# Reading a Strand Face: Binder Design Against a DUF3806 Domain

The most distinctive feature of this site is a tryptophan displayed on a β-strand, with hydrophobic and polar neighbours on the surrounding strands and loops. The target is a DUF3806 domain-containing protein from Bacteroidota, and the binder is a small helical protein of 80 residues. Structures and outcomes alike are computed: a model scores each interface, and nothing here has been measured.

Target sequence: MKTEHLEERINDYKASIKTVVEKKIYWKTHTRDLLLKVLNATVEQYNIGWRVQELSWINTNEAVNITFDSFPPDLIEKTNQIPTYQFLQGGALVFSQTYNGDVNVFVLYPVSGLNDDANTSTDSDLTIYTPQEITEKVIVEEVDAFLKKMIEWEVPSLKNKVGFQK

Starting binder sequence: PSIAEKFVKLLEYAVKYNLSKEEIREKAIEILGEENYKKLEKKLDPDMTDDQLIMLFRILLALEKNNPEEFQRIVDIIFG

In silico complex, binder last:
Amino acid sequence: MKTEHLEERINDYKASIKTVVEKKIYWKTHTRDLLLKVLNATVEQYNIGWRVQELSWINTNEAVNITFDSFPPDLIEKTNQIPTYQFLQGGALVFSQTYNGDVNVFVLYPVSGLNDDANTSTDSDLTIYTPQEITEKVIVEEVDAFLKKMIEWEVPSLKNKVGFQK
Amino acid sequence: PSIAEKFVKLLEYAVKYNLSKEEIREKAIEILGEENYKKLEKKLDPDMTDDQLIMLFRILLALEKNNPEEFQRIVDIIFG
């Protein structure tokens, strides 16, 4: 009985498991730390009401995000009287590791409380990287793209004005 | 409605109204039932802040839309 093709598939399967394990190790030992380093440096250099957030999903996923506050932190902390029409949740750029070790990268648009039809809005453009592919250059380019999307969301028809909310 | 559909309703409601953790617990019991809420509670980090929990829910909704296979795997992990 010829089994050479089955043996080849078994070896391919073993290699695929090794690849997933290597991706998860690389995330824990390099990519997560690089994300935190680059994103925290960005937030420290540019104080524009955003922050780095790390999430641990139970048993399977981790995420590192850069997210805008609903309001400037000092205003939010002092008043409890924040206009609901600005943002319930700010925009965010998310780097989320999946079960197979790859990293989903996507943008969450701000959530406003002014519209009865308010729904969670997300960019349909999900980009998938291996952890190894996420370099400092990639992180900076994703932040740049994220900022462009936030600007277009805020001022879609009024290029000389910021924060158009009606 | 399936448990996945009920979970999506909970996620959407919590994000839309920016619910606190206590408000999420109350709504989760209403939508999912007490047994399924306890399954969800066991899978969540009890030290998450309100803000972190809402961000997690926003991420799950994005996955439901853009990576439904990953979303369904997560539903299966939580609700068995």
């Amino acid at each position: 009985m010829k089994t050479e093709h089955l043996e080849e598939r078994i070896n391919d399967y073993k290699a695929s498991i090794k690849t997933v394990v290597e991706k998860k190790i690389y995330w824990k030992t390099h990519t997560r730390d690089l994300l935190l380093k680059v994103l925290n440096a960005t937030v420290e250099q540019y104080n524009i009401g955003w922050r780095v957030q790390e999430l641990s999903w139970i048993n399977t996923n981790e995420a590192v995000n850069i997210t805008f506050d609903s309001f400037p932190p000092d205003l939010i902390e002092k008043t409890n009287q924040i206009p609901t029409y600005q943002f319930l949740q700010g925009g965010a750029l998310v780097f989320s590791q999946t079960y197979n070790g790859d990293v989903n990268v996507f943008v969450l648009y701000p959530v406003s409380g002014l519209n009865d039809d308010a729904n969670t809005s997300t960019d349909s453009d999900l980009t998938i990287y291996t952890p190894q592919e996420i370099t400092e250059k990639v992180i900076v380019e994703e932040v740049d793209a994220f900022l462009k999307k936030m600007i277009e969301w805020e001022v879609p028809s009024l290029k000389n004005k910021v924060g158009f909310q009606k | 409605p399936s448990i996945a559909e009920k979970f999506v309703k909970l996620l959407e409601y919590a994000v839309k109204y920016n619910l606190s953790k206590e408000e999420i617990r109350e709504k989760a019991i209403e939508i999912l039932g007490e047994e399924n809420y306890k399954k969800l509670e066991k899978k969540l980090d009890p030290d998450m802040t309100d803000d972190q929990l809402i961000m997690l829910f926003r991420i799950l909704l994005a996955l439901e839309k853009n990576n439904p296979e990953e979303f369904q795997r997560i539903v299966d992990i939580i609700f068995g």

The tryptophan is the target's Trp57. In the starting design, binder helix 4 crosses the strands beside it, helix 5 reaches its edge, and helix 1 approaches the loop at the target's Gln89. Each design below mutates the best design so far, and its mutations are kept only if it is predicted to bind better.

## The middle of helix 4 and the start of helix 1

The first design combines Arg58→Phe and Ile59→Glu, neighbours on binder helix 4. Arg58 lies against the target's Gln89 and Leu108 and hydrogen-bonds to the backbone of Gly90 and Tyr109; Ile59 sits on Val94 and Phe106. By the model's reckoning, the double variant is a far weaker binder than the starting design, which remains the best. Neither new side chain is placed with confidence. A likely reason is that glutamate brings charge to a nonpolar patch while phenylalanine cannot replace arginine's hydrogen bonds, though the two effects are not separated.

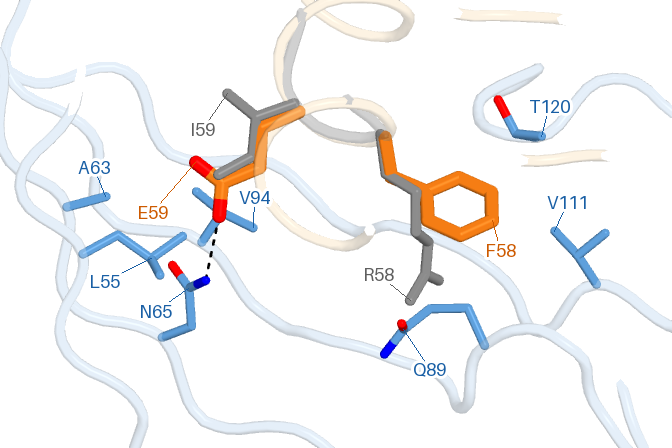
Close-up of Arg58→Phe and Ile59→Glu, with old side chains in gray, new ones in orange and target residues, including Gln89 and Val94, in blue. Dashes in these pictures mark polar contacts in a single prediction; a bond that most other predictions lack is treated as absent in the text.

The next design pairs Lys16→Arg on helix 1 with Leu56→Tyr on helix 4. Lys16 makes only slight contact with the target's Leu88 and Ala118, whereas Leu56 rests on Trp57. Lys16→Arg with Leu56→Tyr — predicted call: no difference. The starting design stays in place. Arg16 still grazes Leu88, and Tyr56 still covers Trp57, plausibly because an aromatic ring can replace leucine against another aromatic ring.

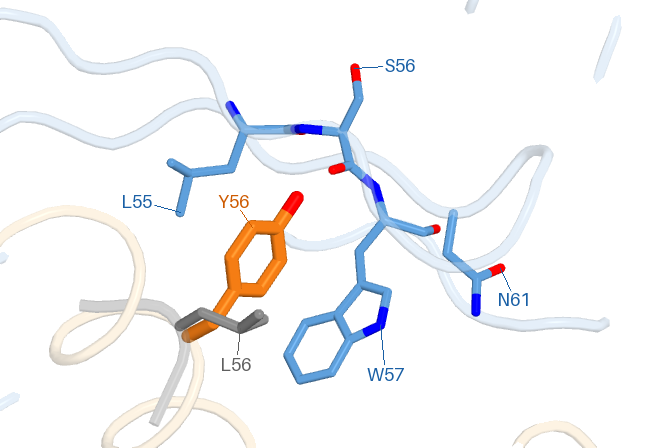
Close-up of Leu56→Tyr beside the target's Leu55, Ser56, Trp57 and Asn61.

Val15→Leu, on helix 1, is then combined with Leu44→Ile, in the loop before helix 4. Val15 hydrogen-bonds to the target's Gln89 through its own backbone; Leu44 lightly touches Ile58. In this binder, the pair is not predicted to alter binding, and neither mutation is carried forward. Leu15 keeps the bond to Gln89, as expected of a contact that does not use the side chain, while Ile44 has no steady contact.

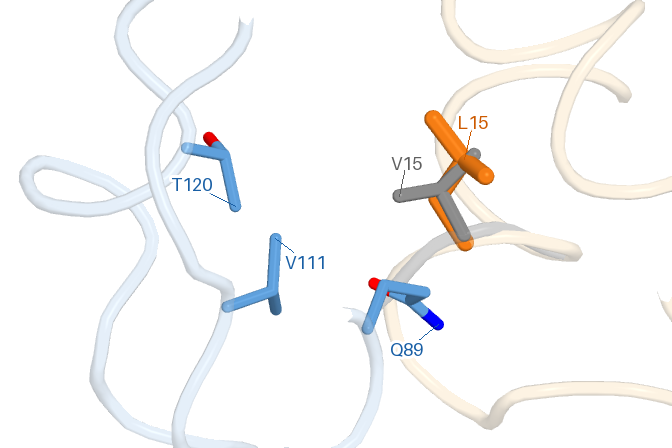
Close-up of Val15→Leu near the target's Gln89, Val111 and Thr120.

## The strand face under Met55 and Ile59

Met55→Leu and Ile59→Phe both fall on helix 4. Met55 spans the target's Gln53, Leu55 and Ala92, and Ile59 covers Val94 and Phe106. By the model's reckoning, this variant is a far weaker binder than the best design so far, still the starting one. Leu55 of the binder retains only the target's Leu55, and Phe59 exchanges Val94 for Ser96 while keeping Phe106. The likely problem is fit: both replacements are hydrophobic, but their shapes differ from the originals.

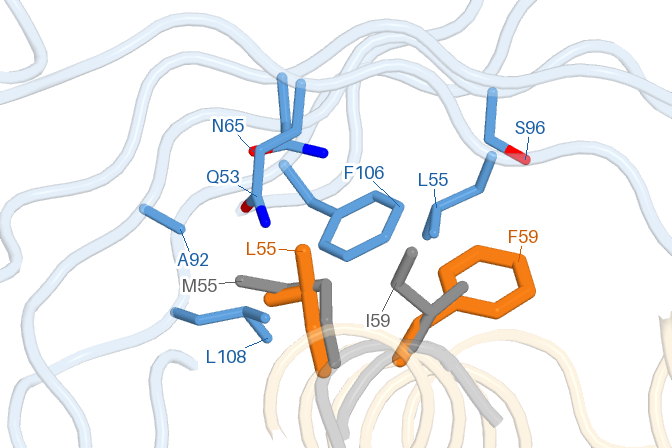
Close-up of Met55→Leu and Ile59→Phe among the target's Gln53, Leu55, Ala92, Ser96 and Phe106.

Met55→Val comes next, together with Met48→Leu in the loop before helix 4. Met48 only brushes the target's Leu55 and Ser56, while Met55 has the broad contact already described. Met48→Leu with Met55→Val — predicted call: worse. Both mutations are dropped. Val55 makes only light contact with Gln53, Leu55 and Asn65, probably because valine is too short to replace methionine, although Met48→Leu may contribute.

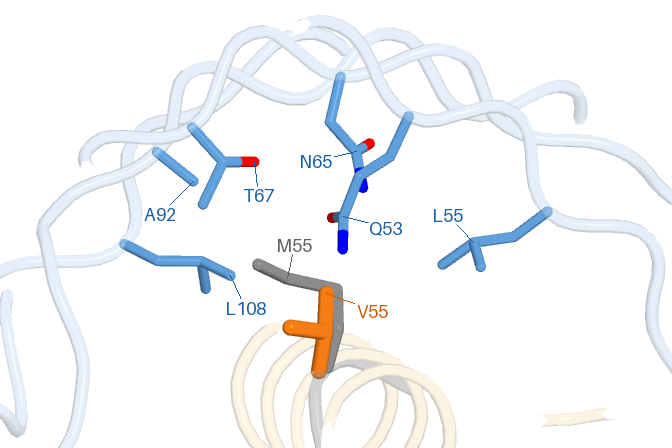
Close-up of Met55→Val near the target's Gln53, Leu55, Asn65 and Ala92.

Another design joins Asp51→Glu, at the start of helix 4, to Ile59→Ala. Asp51 forms a salt bridge with the target's Arg51, and Ile59 again covers Val94 and Phe106. In this binder, the combination is predicted to reduce binding by a large margin, so the starting design is retained. Glu51 keeps the salt bridge, but Ala59 loses both former partners and touches Trp57 instead. The small alanine probably leaves the patch underfilled.

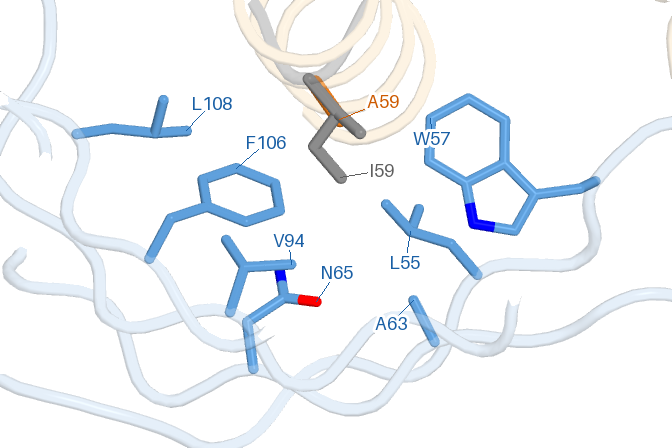
Close-up of Ile59→Ala near the target's Trp57, Val94 and Phe106.

## The charged start of helix 4

Asp51→Glu returns, now with Gln52→Glu beside it. Asp51 pairs with the target's Arg51, and Gln52 lies on Gln53 and Leu55. By the model's reckoning, this variant is a stronger binder than the best design so far, and it becomes the new best. Glu51 preserves the salt bridge but comes near the target's Asp69, a like charge. Glu52 keeps Leu55 and loses Gln53, and contacts from helix 5 to Trp57 disappear. Added negative charge near Arg51 may help, but the contacts do not explain the gain.

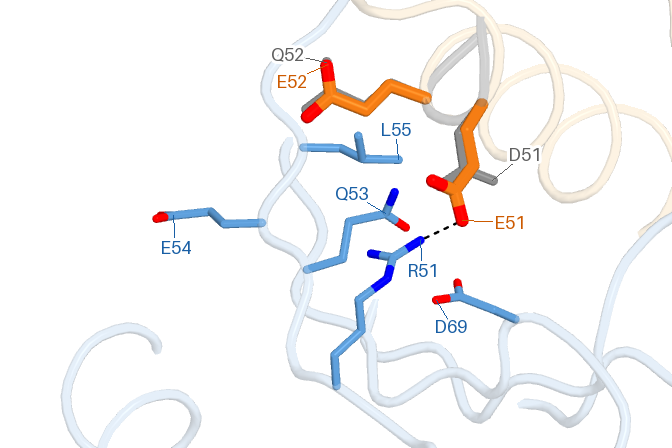
Close-up of Asp51→Glu and Gln52→Glu near the target's Arg51, Gln53, Leu55 and Asp69.

From this new best, Glu51→Arg is combined with Arg58→Tyr. Glu51 holds the salt bridge to the target's Arg51; Arg58 still touches Gln89 and Leu108 and hydrogen-bonds to the backbone of Gly90 and Tyr109. Glu51→Arg with Arg58→Tyr — predicted call: far worse. Both are discarded. Arg51 of the binder has only light contacts, whereas Tyr58 packs well and bonds to the backbone of Tyr109 and Ser121. The likely cost is charge: one mutation sets arginine against arginine, and the other removes a positive side chain.

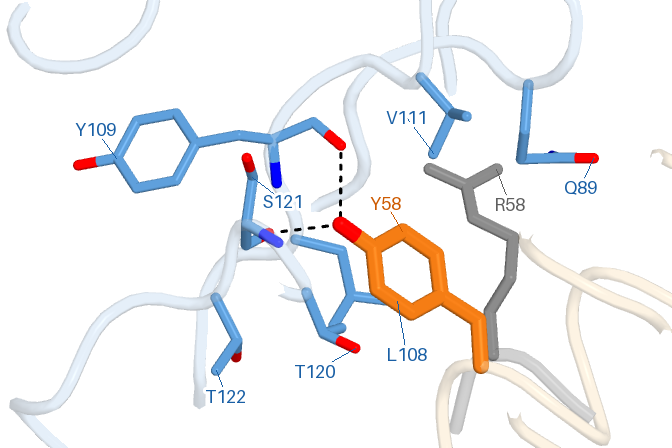
Close-up of Arg58→Tyr near the target's Gln89, Leu108, Tyr109 and Ser121.

## Helix 1 and the far end of helix 4

Val15→Ile and Lys16→Met bring the work back to helix 1. Val15 offers its backbone bond to the target's Gln89, while Lys16 sits loosely near Leu88 and Asp116. In this binder, the pair is predicted to leave binding unchanged, and the best design so far stands. Ile15 keeps the bond and adds contact with Thr120; Met16 still grazes Leu88. The lysine's charge seems to matter little here, perhaps because its contacts are so light.

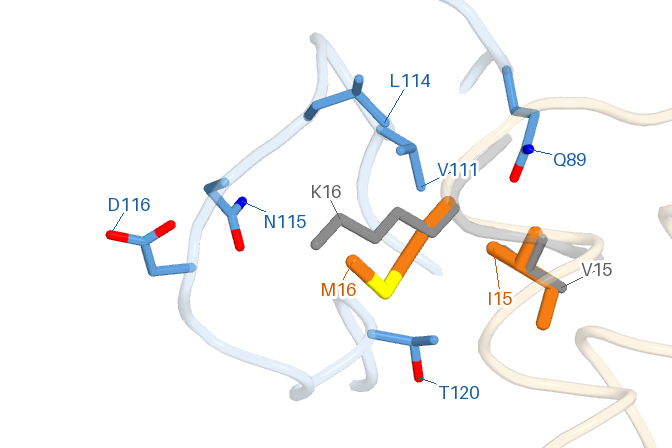
Close-up of Val15→Ile and Lys16→Met near the target's Gln89, Asp116 and Thr120.

Leu56→Ala is next joined to Asn66→Leu, near the end of helix 4. Leu56 rests on the target's Trp57, and Asn66 on Leu126. By the model's reckoning, this variant is a stronger binder than the best design so far, and both mutations are carried forward. Ala56 still meets Trp57, now joined there by the binder's Met48 and Leu60. Leu66 spans Phe106, Thr122, Ser124 and Leu126. Leucine probably suits the nonpolar part of this patch better than asparagine, but the gain belongs to the pair.

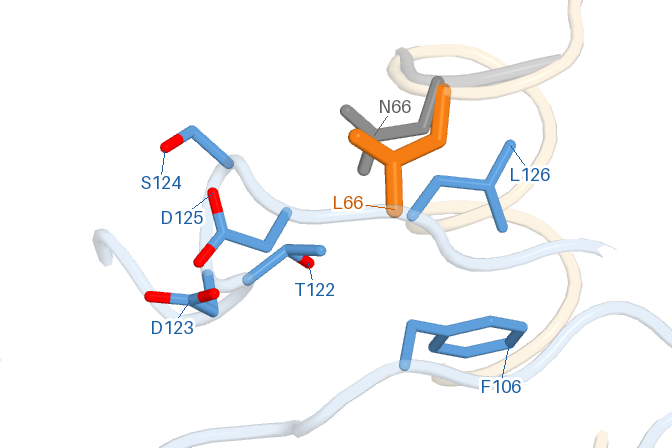
Close-up of Asn66→Leu near the target's Phe106, Thr122, Ser124 and Leu126.

Asn18→Leu, in the loop after helix 1, then accompanies Lys43→Leu on helix 3. Asn18 lies on the target's Leu88 and hydrogen-bonds to Gln89; Lys43 lightly touches Trp57, Ile58 and Asn59. Asn18→Leu with Lys43→Leu — predicted call: far worse. Neither is kept. Leu18 still covers Leu88 but loses the bond to Gln89, as does the backbone of Val15, while Leu43 keeps slight contacts. Leucine's inability to hydrogen-bond through its side chain is a plausible cause, though Lys43→Leu is not ruled out.

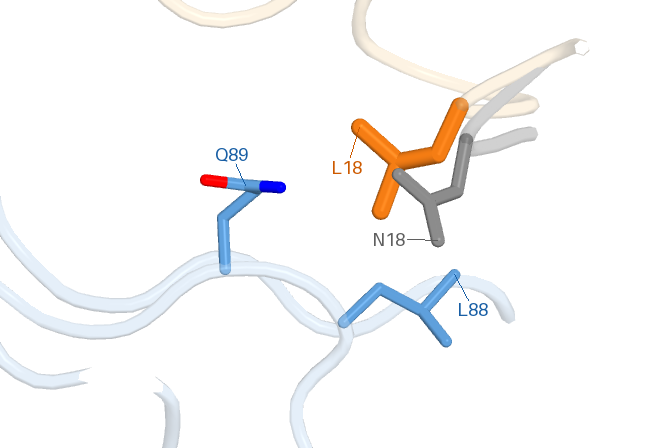
Close-up of Asn18→Leu beside the target's Leu88 and Gln89.

## Helix 5 and the neighbouring loops

Ile54→Tyr on helix 4 is paired with Glu70→Met on helix 5. Ile54 rests on the target's Gln89; Glu70 lies on Thr98 and hydrogen-bonds to the backbone of Tyr99. In this binder, the pair is predicted to reduce binding, and the best design so far is unchanged. Tyr54 keeps Gln89, but Val15 and Asn18 lose their bonds to it. Met70 covers Thr98 and Tyr99 without glutamate's hydrogen bond. Lost polar contacts may account for the drop, from either mutation or both.

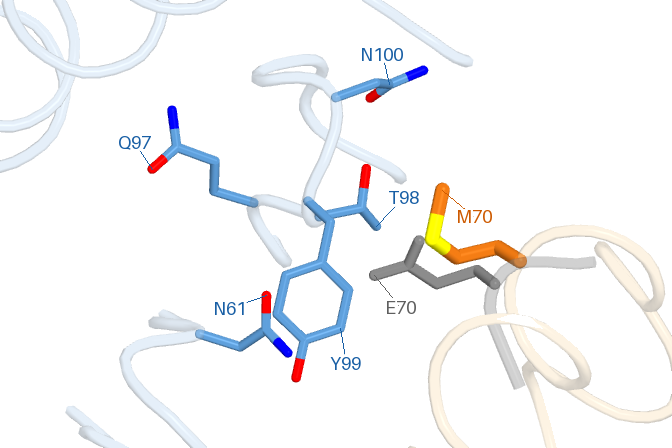
Close-up of Glu70→Met near the target's Asn61, Thr98 and Tyr99.

Lys16→Leu and Ala56→Tyr follow. Lys16 now forms a salt bridge with the target's Asp116, and Ala56 touches Trp57. By the model's reckoning, this variant is as good a binder as the best design so far, which is kept. Leu16 rests on Asp116 and Ala118 without the salt bridge. Tyr56 adds Leu55, Ser56 and backbone hydrogen bonds at Ser56 and Trp57. These gains may offset the lost charge pair, but the contacts cannot settle it.

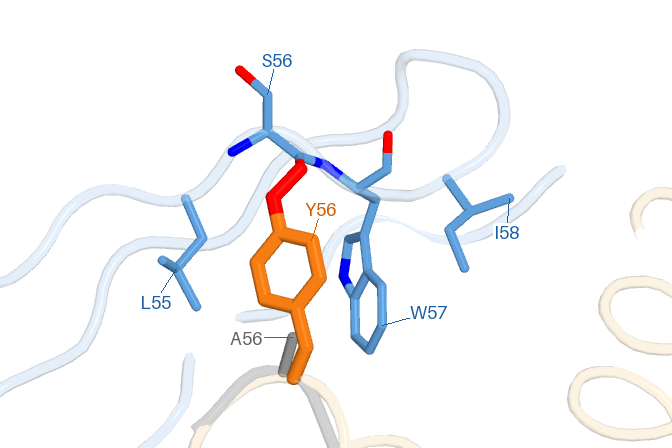
Close-up of Ala56→Tyr near the target's Leu55, Ser56, Trp57 and Ile58.

Arg58→Gln is tested with Arg73→Met on helix 5. Arg58 has its familiar contacts with Gln89 and Leu108 and its bonds to the backbone of Gly90 and Tyr109, while Arg73 lies on the target's Tyr99. Arg58→Gln with Arg73→Met — predicted call: far worse. Both are dropped. Gln58 still touches Gln89 and Leu108 but loses the backbone bonds, and Met73 stays on Tyr99. Glutamine is shorter and uncharged, which probably explains part of the loss.

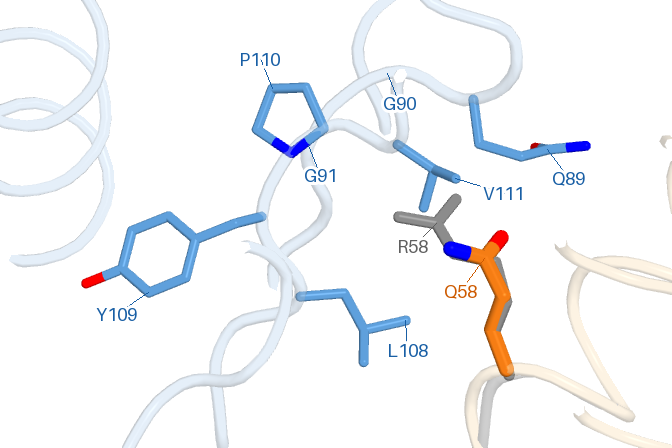
Close-up of Arg58→Gln near the target's Gln89, Gly90, Leu108 and Tyr109.

Leu63→Met, on helix 4, accompanies Arg73→Lys. Leu63 lightly touches the target's Asn104 and Phe106, and Arg73 again covers Tyr99. In this binder, the pair is not predicted to alter binding, and neither mutation is adopted. Met63 settles more fully on Asn104 and Phe106, while Lys73 keeps Tyr99 and the positive charge. The added contact at position 63 brings no visible benefit.

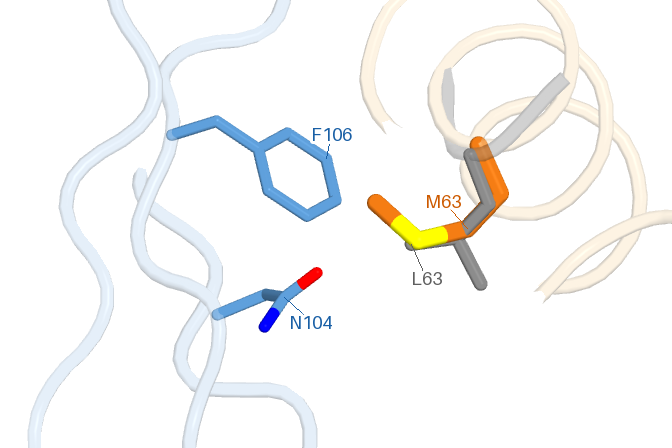
Close-up of Leu63→Met near the target's Asn104 and Phe106.

## The final complex

The overall best design carries Asp51→Glu, Gln52→Glu, Leu56→Ala and Asn66→Leu, and is predicted to bind better than the starting design.

Final binder sequence: PSIAEKFVKLLEYAVKYNLSKEEIREKAIEILGEENYKKLEKKLDPDMTDEELIMAFRILLALEKLNPEEFQRIVDIIFG

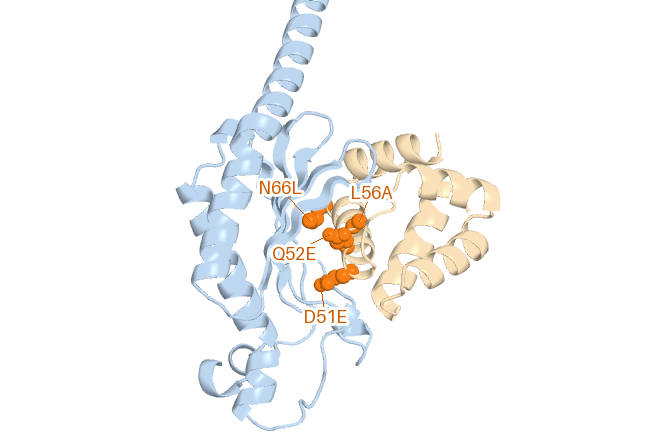
The whole final complex, with the target in pale blue, the binder in pale orange and the side chains that differ from the start as orange spheres.

## What this target wants from a binder

The predictions favor a helix that is nonpolar in the middle and selectively charged around it. At binder position 59, isoleucine suits the patch at the target's Val94; glutamate, phenylalanine and alanine all appear in much weaker designs. Methionine at 55 is favored over leucine or valine, and leucine at 66 is promising beside Phe106 and Leu126. Each of these lessons comes from paired mutations and keeps that doubt.

Arginine at 58 looks most important: phenylalanine, tyrosine and glutamine all accompany large predicted losses, even when tyrosine makes hydrogen bonds of its own. An acid at 51 suits the target's Arg51, and glutamate at 52 belongs to a favorable pair. Asn18 and Glu70 are best kept for their polar contacts, though their roles are not isolated.

Positions 15, 16 and 56 are more forgiving, with several side chains predicted to serve about equally well. The designs to avoid put charge on the nonpolar strand patch, place a positive side chain opposite Arg51, or trade the hydrogen bonds around Gln89 for nonpolar bulk.